The target was a bacterial anti-sigma factor antagonist.

Target sequence: MQVQESKKGTVLVVAPRGRLDASTAGEFQRRLSASIDGGETRILLDFSDLTNISSAGLRTLLAAAKRLQGRNGQFAICGLRENVASAFKRSGFHEIIKIFPDESAALASYI

Starting nanobody (binder), numbered sequentially along the chain: DVQLQASGGGSVQAGGSLRLSCVASQNLPSDAGLGWYRQVPGSQRERVALILFGFTNYAGSVEGRFTISRDNAKNSIYLQMNNLKPEDSAVYYCRARFGEEYWGQGTQVTVSS

All structures and binding outcomes here were predicted from models of the interface, not measured.

The binder mutant Gly33Thr/Phe53Leu was predicted to bind more tightly than the starting design. In CDR1, Thr33 kept glycine's backbone hydrogen bond to target Ser91, while its side chain bonded to the backbone of Ser91 and Gly92 and packed against Gly92 and Ile96. In CDR2, Leu53 lost phenylalanine's contact with target Ser55 but still covered Leu58, Arg59 and Leu62. Binder Asp31 also gained a hydrogen bond to target Ser55, and binder Arg97 a salt bridge to target Glu95. Both edits entered the current lead.

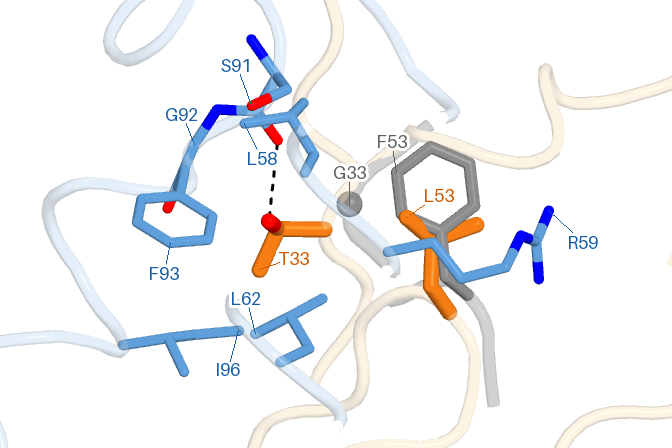
Phe53Leu and Gly33Thr near target Leu58, Leu62, Ser91 and Ile96, with old side chains gray, new ones orange and target residues blue. Dashes in these pictures mark polar contacts in a single prediction; the description keeps to bonds found in a majority of the models.

Ile51Met/Gly99Gln was predicted to be very harmful and was dropped. Position 51 in CDR2 had no stable target contact with either side chain. In CDR3, Gly99 had formed a backbone hydrogen bond with target Arg90, which Gln99 only grazed, and binder Thr33 lost part of its hold. The loop may have needed a backbone shape that glycine adopts most easily.

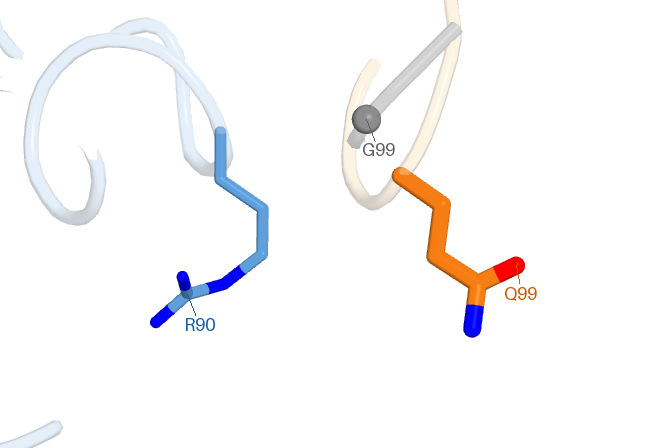
Gly99Gln beside target Arg90.

The Ile51Ser/Leu53Phe mutant was predicted to bind more weakly than the current lead. Phe53 covered the same target residues as leucine had, and Ser51 merely brushed target Ile96. The contacts did not explain the decline, though replacing isoleucine with a small polar residue might have loosened CDR2.

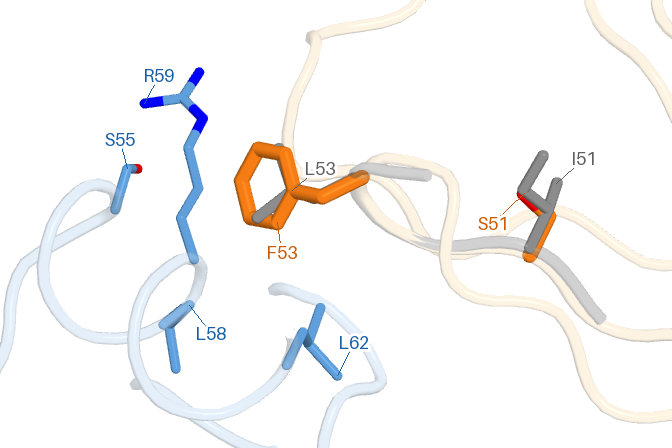
Leu53Phe and Ile51Ser with target Ser55, Leu58, Arg59 and Leu62.

Asp31Ser/Phe98Met was predicted to be harmful. Ser31 lost aspartate's hydrogen bond to target Ser55, and Met98 in CDR3 lost phenylalanine's light touch on target Arg90. Binder Thr33 also gave up its backbone-to-backbone bond with target Ser91 and its contacts with Gly92. New contacts elsewhere apparently did not compensate.

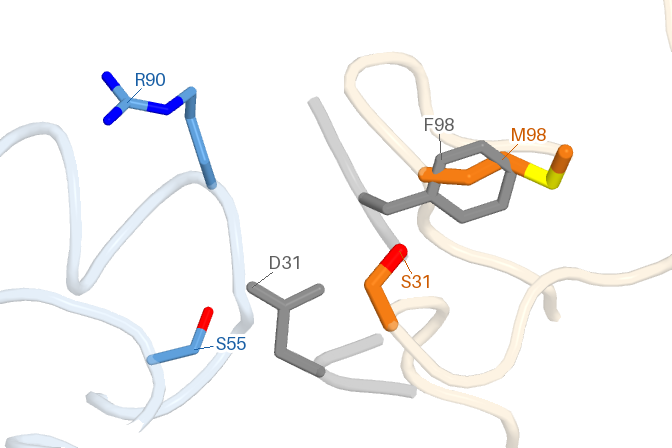
Asp31Ser and Phe98Met with target Ser55 and Arg90.

Much weaker binding was predicted for Gly54Val/Phe55Trp/Arg97Glu, which could not be placed reliably on the target. In the current lead, binder Gly54 made no lasting contact, Phe55 lay against target Leu62, Ala65, Lys66, Gln69 and Ile96, and Arg97 paired with target Glu95. Charge reversal beside that glutamate, a bulkier ring or a stiffer CDR2 could each have contributed.

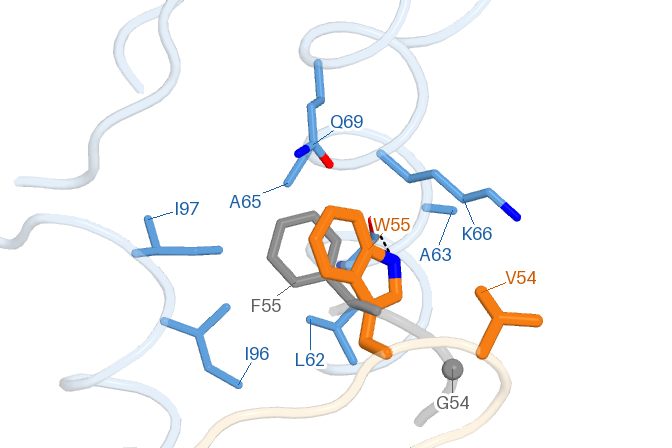
Phe55Trp and Gly54Val near target Leu62, Ala65, Lys66, Gln69 and Ile96.

Asp31Gly/Leu50Ser/Leu53Gln was predicted to be strongly harmful, and its position on the target was uncertain. The edits removed the side chain that bonded to target Ser55 and made two packing residues polar: binder Leu50 had rested on target Glu95 and Ile96, and Leu53 on Leu58, Arg59 and Leu62. Poorer coverage of this partly hydrophobic surface was a plausible cause.

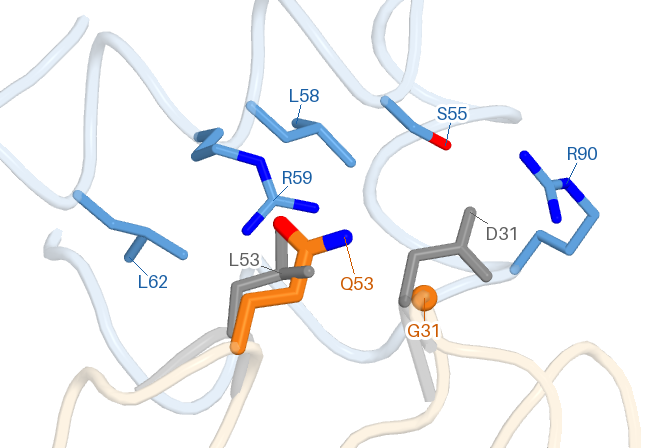
Leu53Gln and Asp31Gly, laid onto the earlier design's pose, with target Ser55, Leu58, Arg59, Leu62 and Arg90.

The mutant Leu52Val/Phe55Tyr/Arg95Lys was predicted to bind far more weakly. Val52 in CDR2 still reached target Leu62, Phe93 and Ile96, and Lys95 in CDR3 kept the salt bridge to target Glu95. Tyr55 retained target Leu62 and Lys66 and gained Ala63, but left Ala65, Gln69 and Ile96. Binder Asp31 and Thr33 both lost hydrogen bonds, suggesting a shifted fit that could not be traced to one edit.

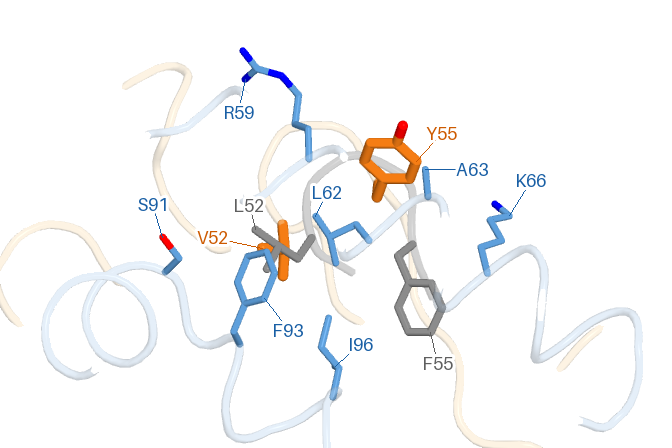
Phe55Tyr and Leu52Val near target Leu62, Ala63, Lys66, Phe93 and Ile96.

For Asp31Ser/Gly99His, binding was predicted to be much weaker. Neither new residue held a stable contact, so the hydrogen bond to target Ser55 and the backbone bond to target Arg90 both disappeared. Asp31Ser had done less predicted damage alongside Phe98Met, which pointed toward the loss of Gly99.

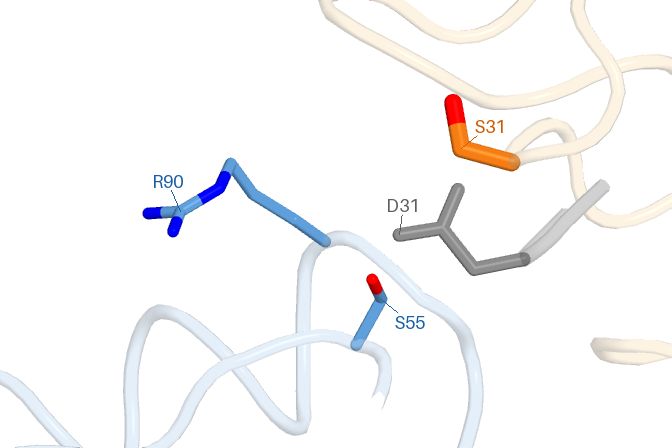
Asp31Ser with target Ser55 and Arg90.

Ser30Glu/Phe98Trp was predicted to be helpful. Ser30 in CDR1 had made no lasting contact, whereas Glu30 formed a salt bridge with target Arg59. The larger ring of Trp98 packed against target Arg90 and Ser91, where phenylalanine had only skimmed Arg90. Although binder Arg97 lost its bond to the backbone of target Lys89, this mutant became the current lead.

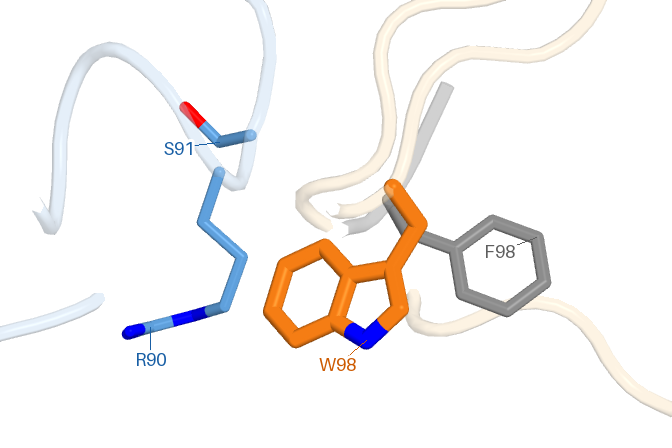
Phe98Trp beside target Arg90 and Ser91.

Gly54Asp/Arg95Met was predicted to be very harmful. Uncharged Met95 could not maintain arginine's salt bridge to target Glu95. Asp54 came only into marginal contact with target Lys66, and binder Phe55 lost target Gln69. The missing charge pair was a likely cause, although removing glycine may also have strained CDR2.

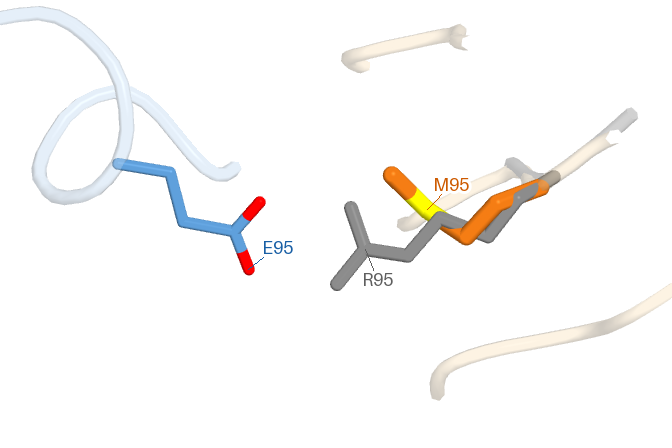
Arg95Met beside target Glu95.

The Thr33Ser/Trp98Tyr mutant was predicted to bind more weakly. Ser33 preserved the hydrogen bonds to target Ser91 but, lacking threonine's methyl group, no longer packed on Gly92 and Ile96; the bond to Gly92 also went. Tyr98 packed against and hydrogen-bonded to target Arg90 but lost Ser91. Both smaller side chains thus covered less of the target, and neither was kept.

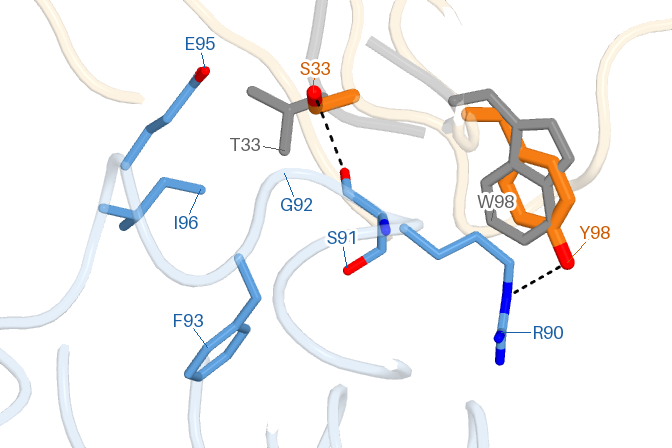
Thr33Ser and Trp98Tyr near target Arg90, Ser91, Gly92 and Ile96.

Tighter binding was predicted for Phe55Tyr/Asn57Glu/Arg97Lys, which became the current lead. Tyr55 held target Leu62, Lys66 and Ile96 but released Ala65 and Gln69. Glu57 in CDR2 only skirted target Gln69 and Ile96. Lys97 stayed on target Gly92 without arginine's salt bridge to Glu95, while binder Glu101 no longer sat close to that same target glutamate. Relief of this repulsion may have helped, but the contacts, mostly losses, offered no clear explanation.

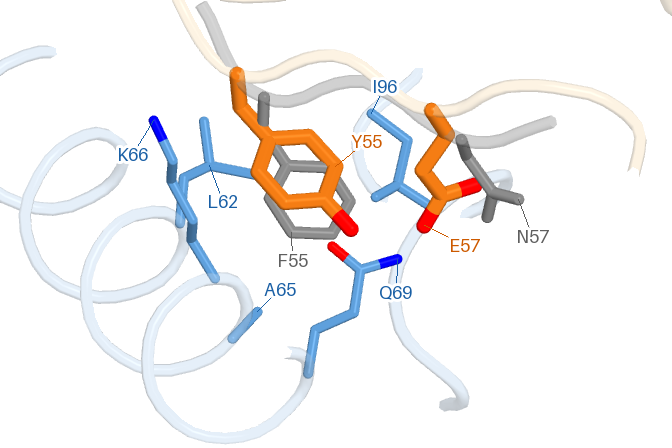
Phe55Tyr and Asn57Glu near target Leu62, Ala65, Lys66, Gln69 and Ile96.

Asp31Glu/Trp98Tyr was predicted to be harmless, with no real gain, and the current lead stood. Asp31 by now only brushed target Ser55, Leu58 and Ser91, whereas the longer Glu31 packed on Ser55. Tyr98 again traded packing on target Ser91 for a hydrogen bond to Arg90. This hinted that Thr33Ser had caused the earlier decline, unless Glu31 was offsetting a cost here.

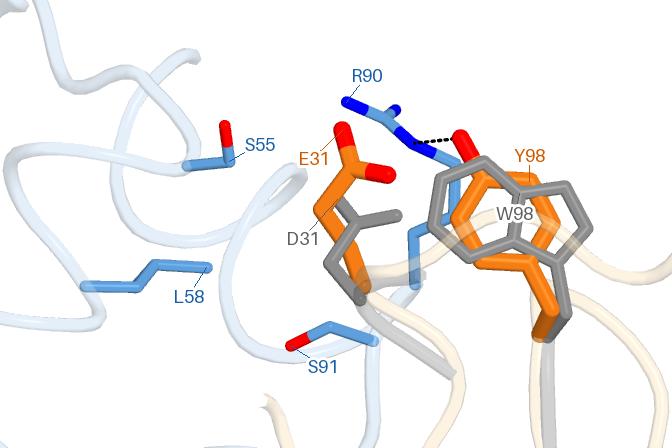
Asp31Glu and Trp98Tyr with target Ser55, Leu58, Arg90 and Ser91.

Thr33Leu/Leu50Arg was predicted to bind about as tightly as the current lead and was not carried forward. Leu33 kept the backbone bond to target Ser91 and exchanged threonine's side-chain bond for packing on Gly92, Glu95 and Ile96. Arg50 remained on target Ile96, presumably through its long aliphatic portion, and bonded to the backbone of Glu95. Gains and losses seemed to balance.

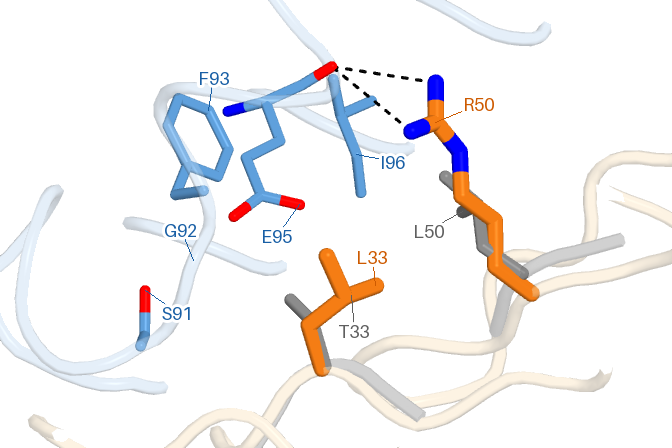
Thr33Leu and Leu50Arg near target Ser91, Gly92, Glu95 and Ile96.

The edits Glu30Asp/Asp31Asn/Leu53Val were together predicted to be harmless, though no improvement. The shorter Asp30 lost both the salt bridge to target Arg59 and a hydrogen bond to Ser55, while Asn31 stayed as peripheral as aspartate. Val53 kept packing on target Leu58 and Arg59 but lost Leu62 and a backbone bond to Arg59. These losses apparently cost little, suggesting that Trp98 had mattered more than Glu30 in their shared gain.

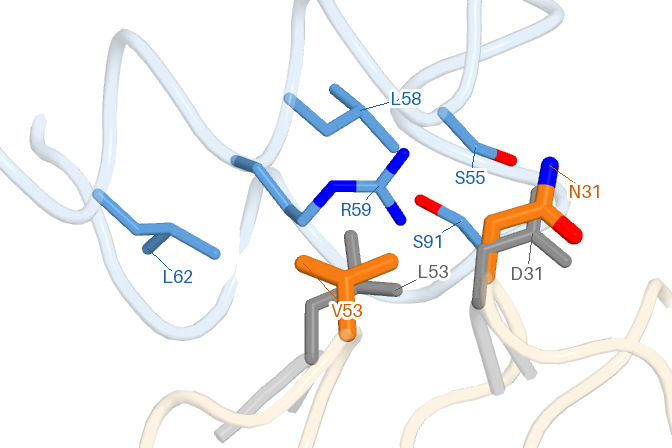
Leu53Val and Asp31Asn with target Ser55, Leu58, Arg59, Leu62 and Ser91.

Leu52Met/Tyr55Ile was predicted to bind much more weakly and was dropped. Met52 touched the same target residues as leucine, namely Leu62, Phe93 and Ile96, while Ile55 kept Leu62 and Lys66 but lost Ile96. New hydrogen bonds formed elsewhere, yet they seemingly could not replace the fit of leucine and an aromatic ring on this hydrophobic patch.

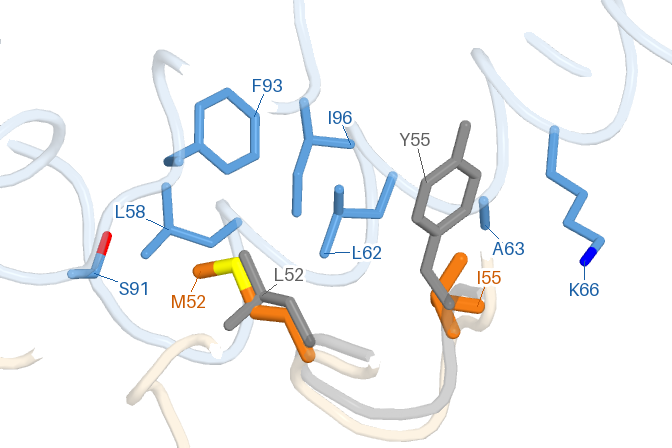
Leu52Met and Tyr55Ile near target Leu62, Lys66, Phe93 and Ile96.

The best design overall carried Ser30Glu/Gly33Thr/Phe53Leu/Phe55Tyr/Asn57Glu/Arg97Lys/Phe98Trp. It was predicted to bind far more tightly than the starting nanobody, with a confidently modelled interface.

Final sequence: DVQLQASGGGSVQAGGSLRLSCVASQNLPEDATLGWYRQVPGSQRERVALILLGYTEYAGSVEGRFTISRDNAKNSIYLQMNNLKPEDSAVYYCRAKWGEEYWGQGTQVTVSS

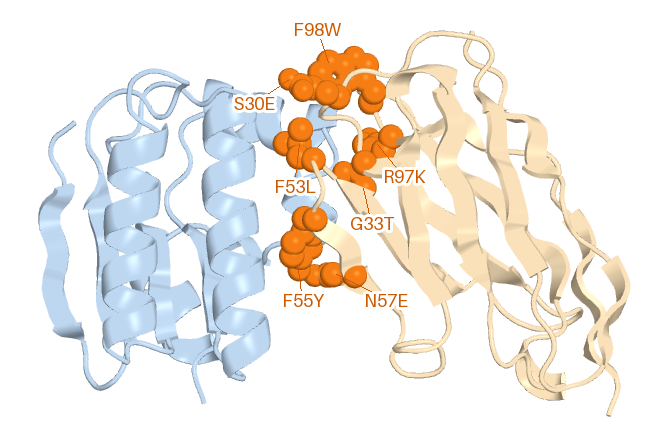
The final complex, with the target pale blue, the binder pale orange and side chains that differ from the start shown as orange spheres.

Every mutant combined several edits, so preferences at single positions remained inferences. The predictions favored nonpolar CDR2 side chains over the helical surface formed by target Leu58, Leu62, Phe93 and Ile96: leucine at binder position 52, leucine or valine at 53, and phenylalanine or tyrosine at 55. Position 50 accepted leucine or arginine against target Ile96.

Around target Arg90, Ser91 and Gly92, they favored backbone hydrogen bonds from binder positions 33 and 99, with threonine or leucine at 33, glycine at 99, and tryptophan or tyrosine at 98. Near target Glu95, they favored arginine at binder position 95 and a positive residue at 97. Glu30 complemented target Arg59 but appeared dispensable, and position 31 accepted aspartate, glutamate or asparagine.

The predictions argued against replacing binder Gly54, Gly99, Ile51 or Leu52, shrinking position 31 to serine or glycine, putting small or uncharged polar residues in place of the CDR2 leucines, and removing positive charge or adding negative charge beside target Glu95.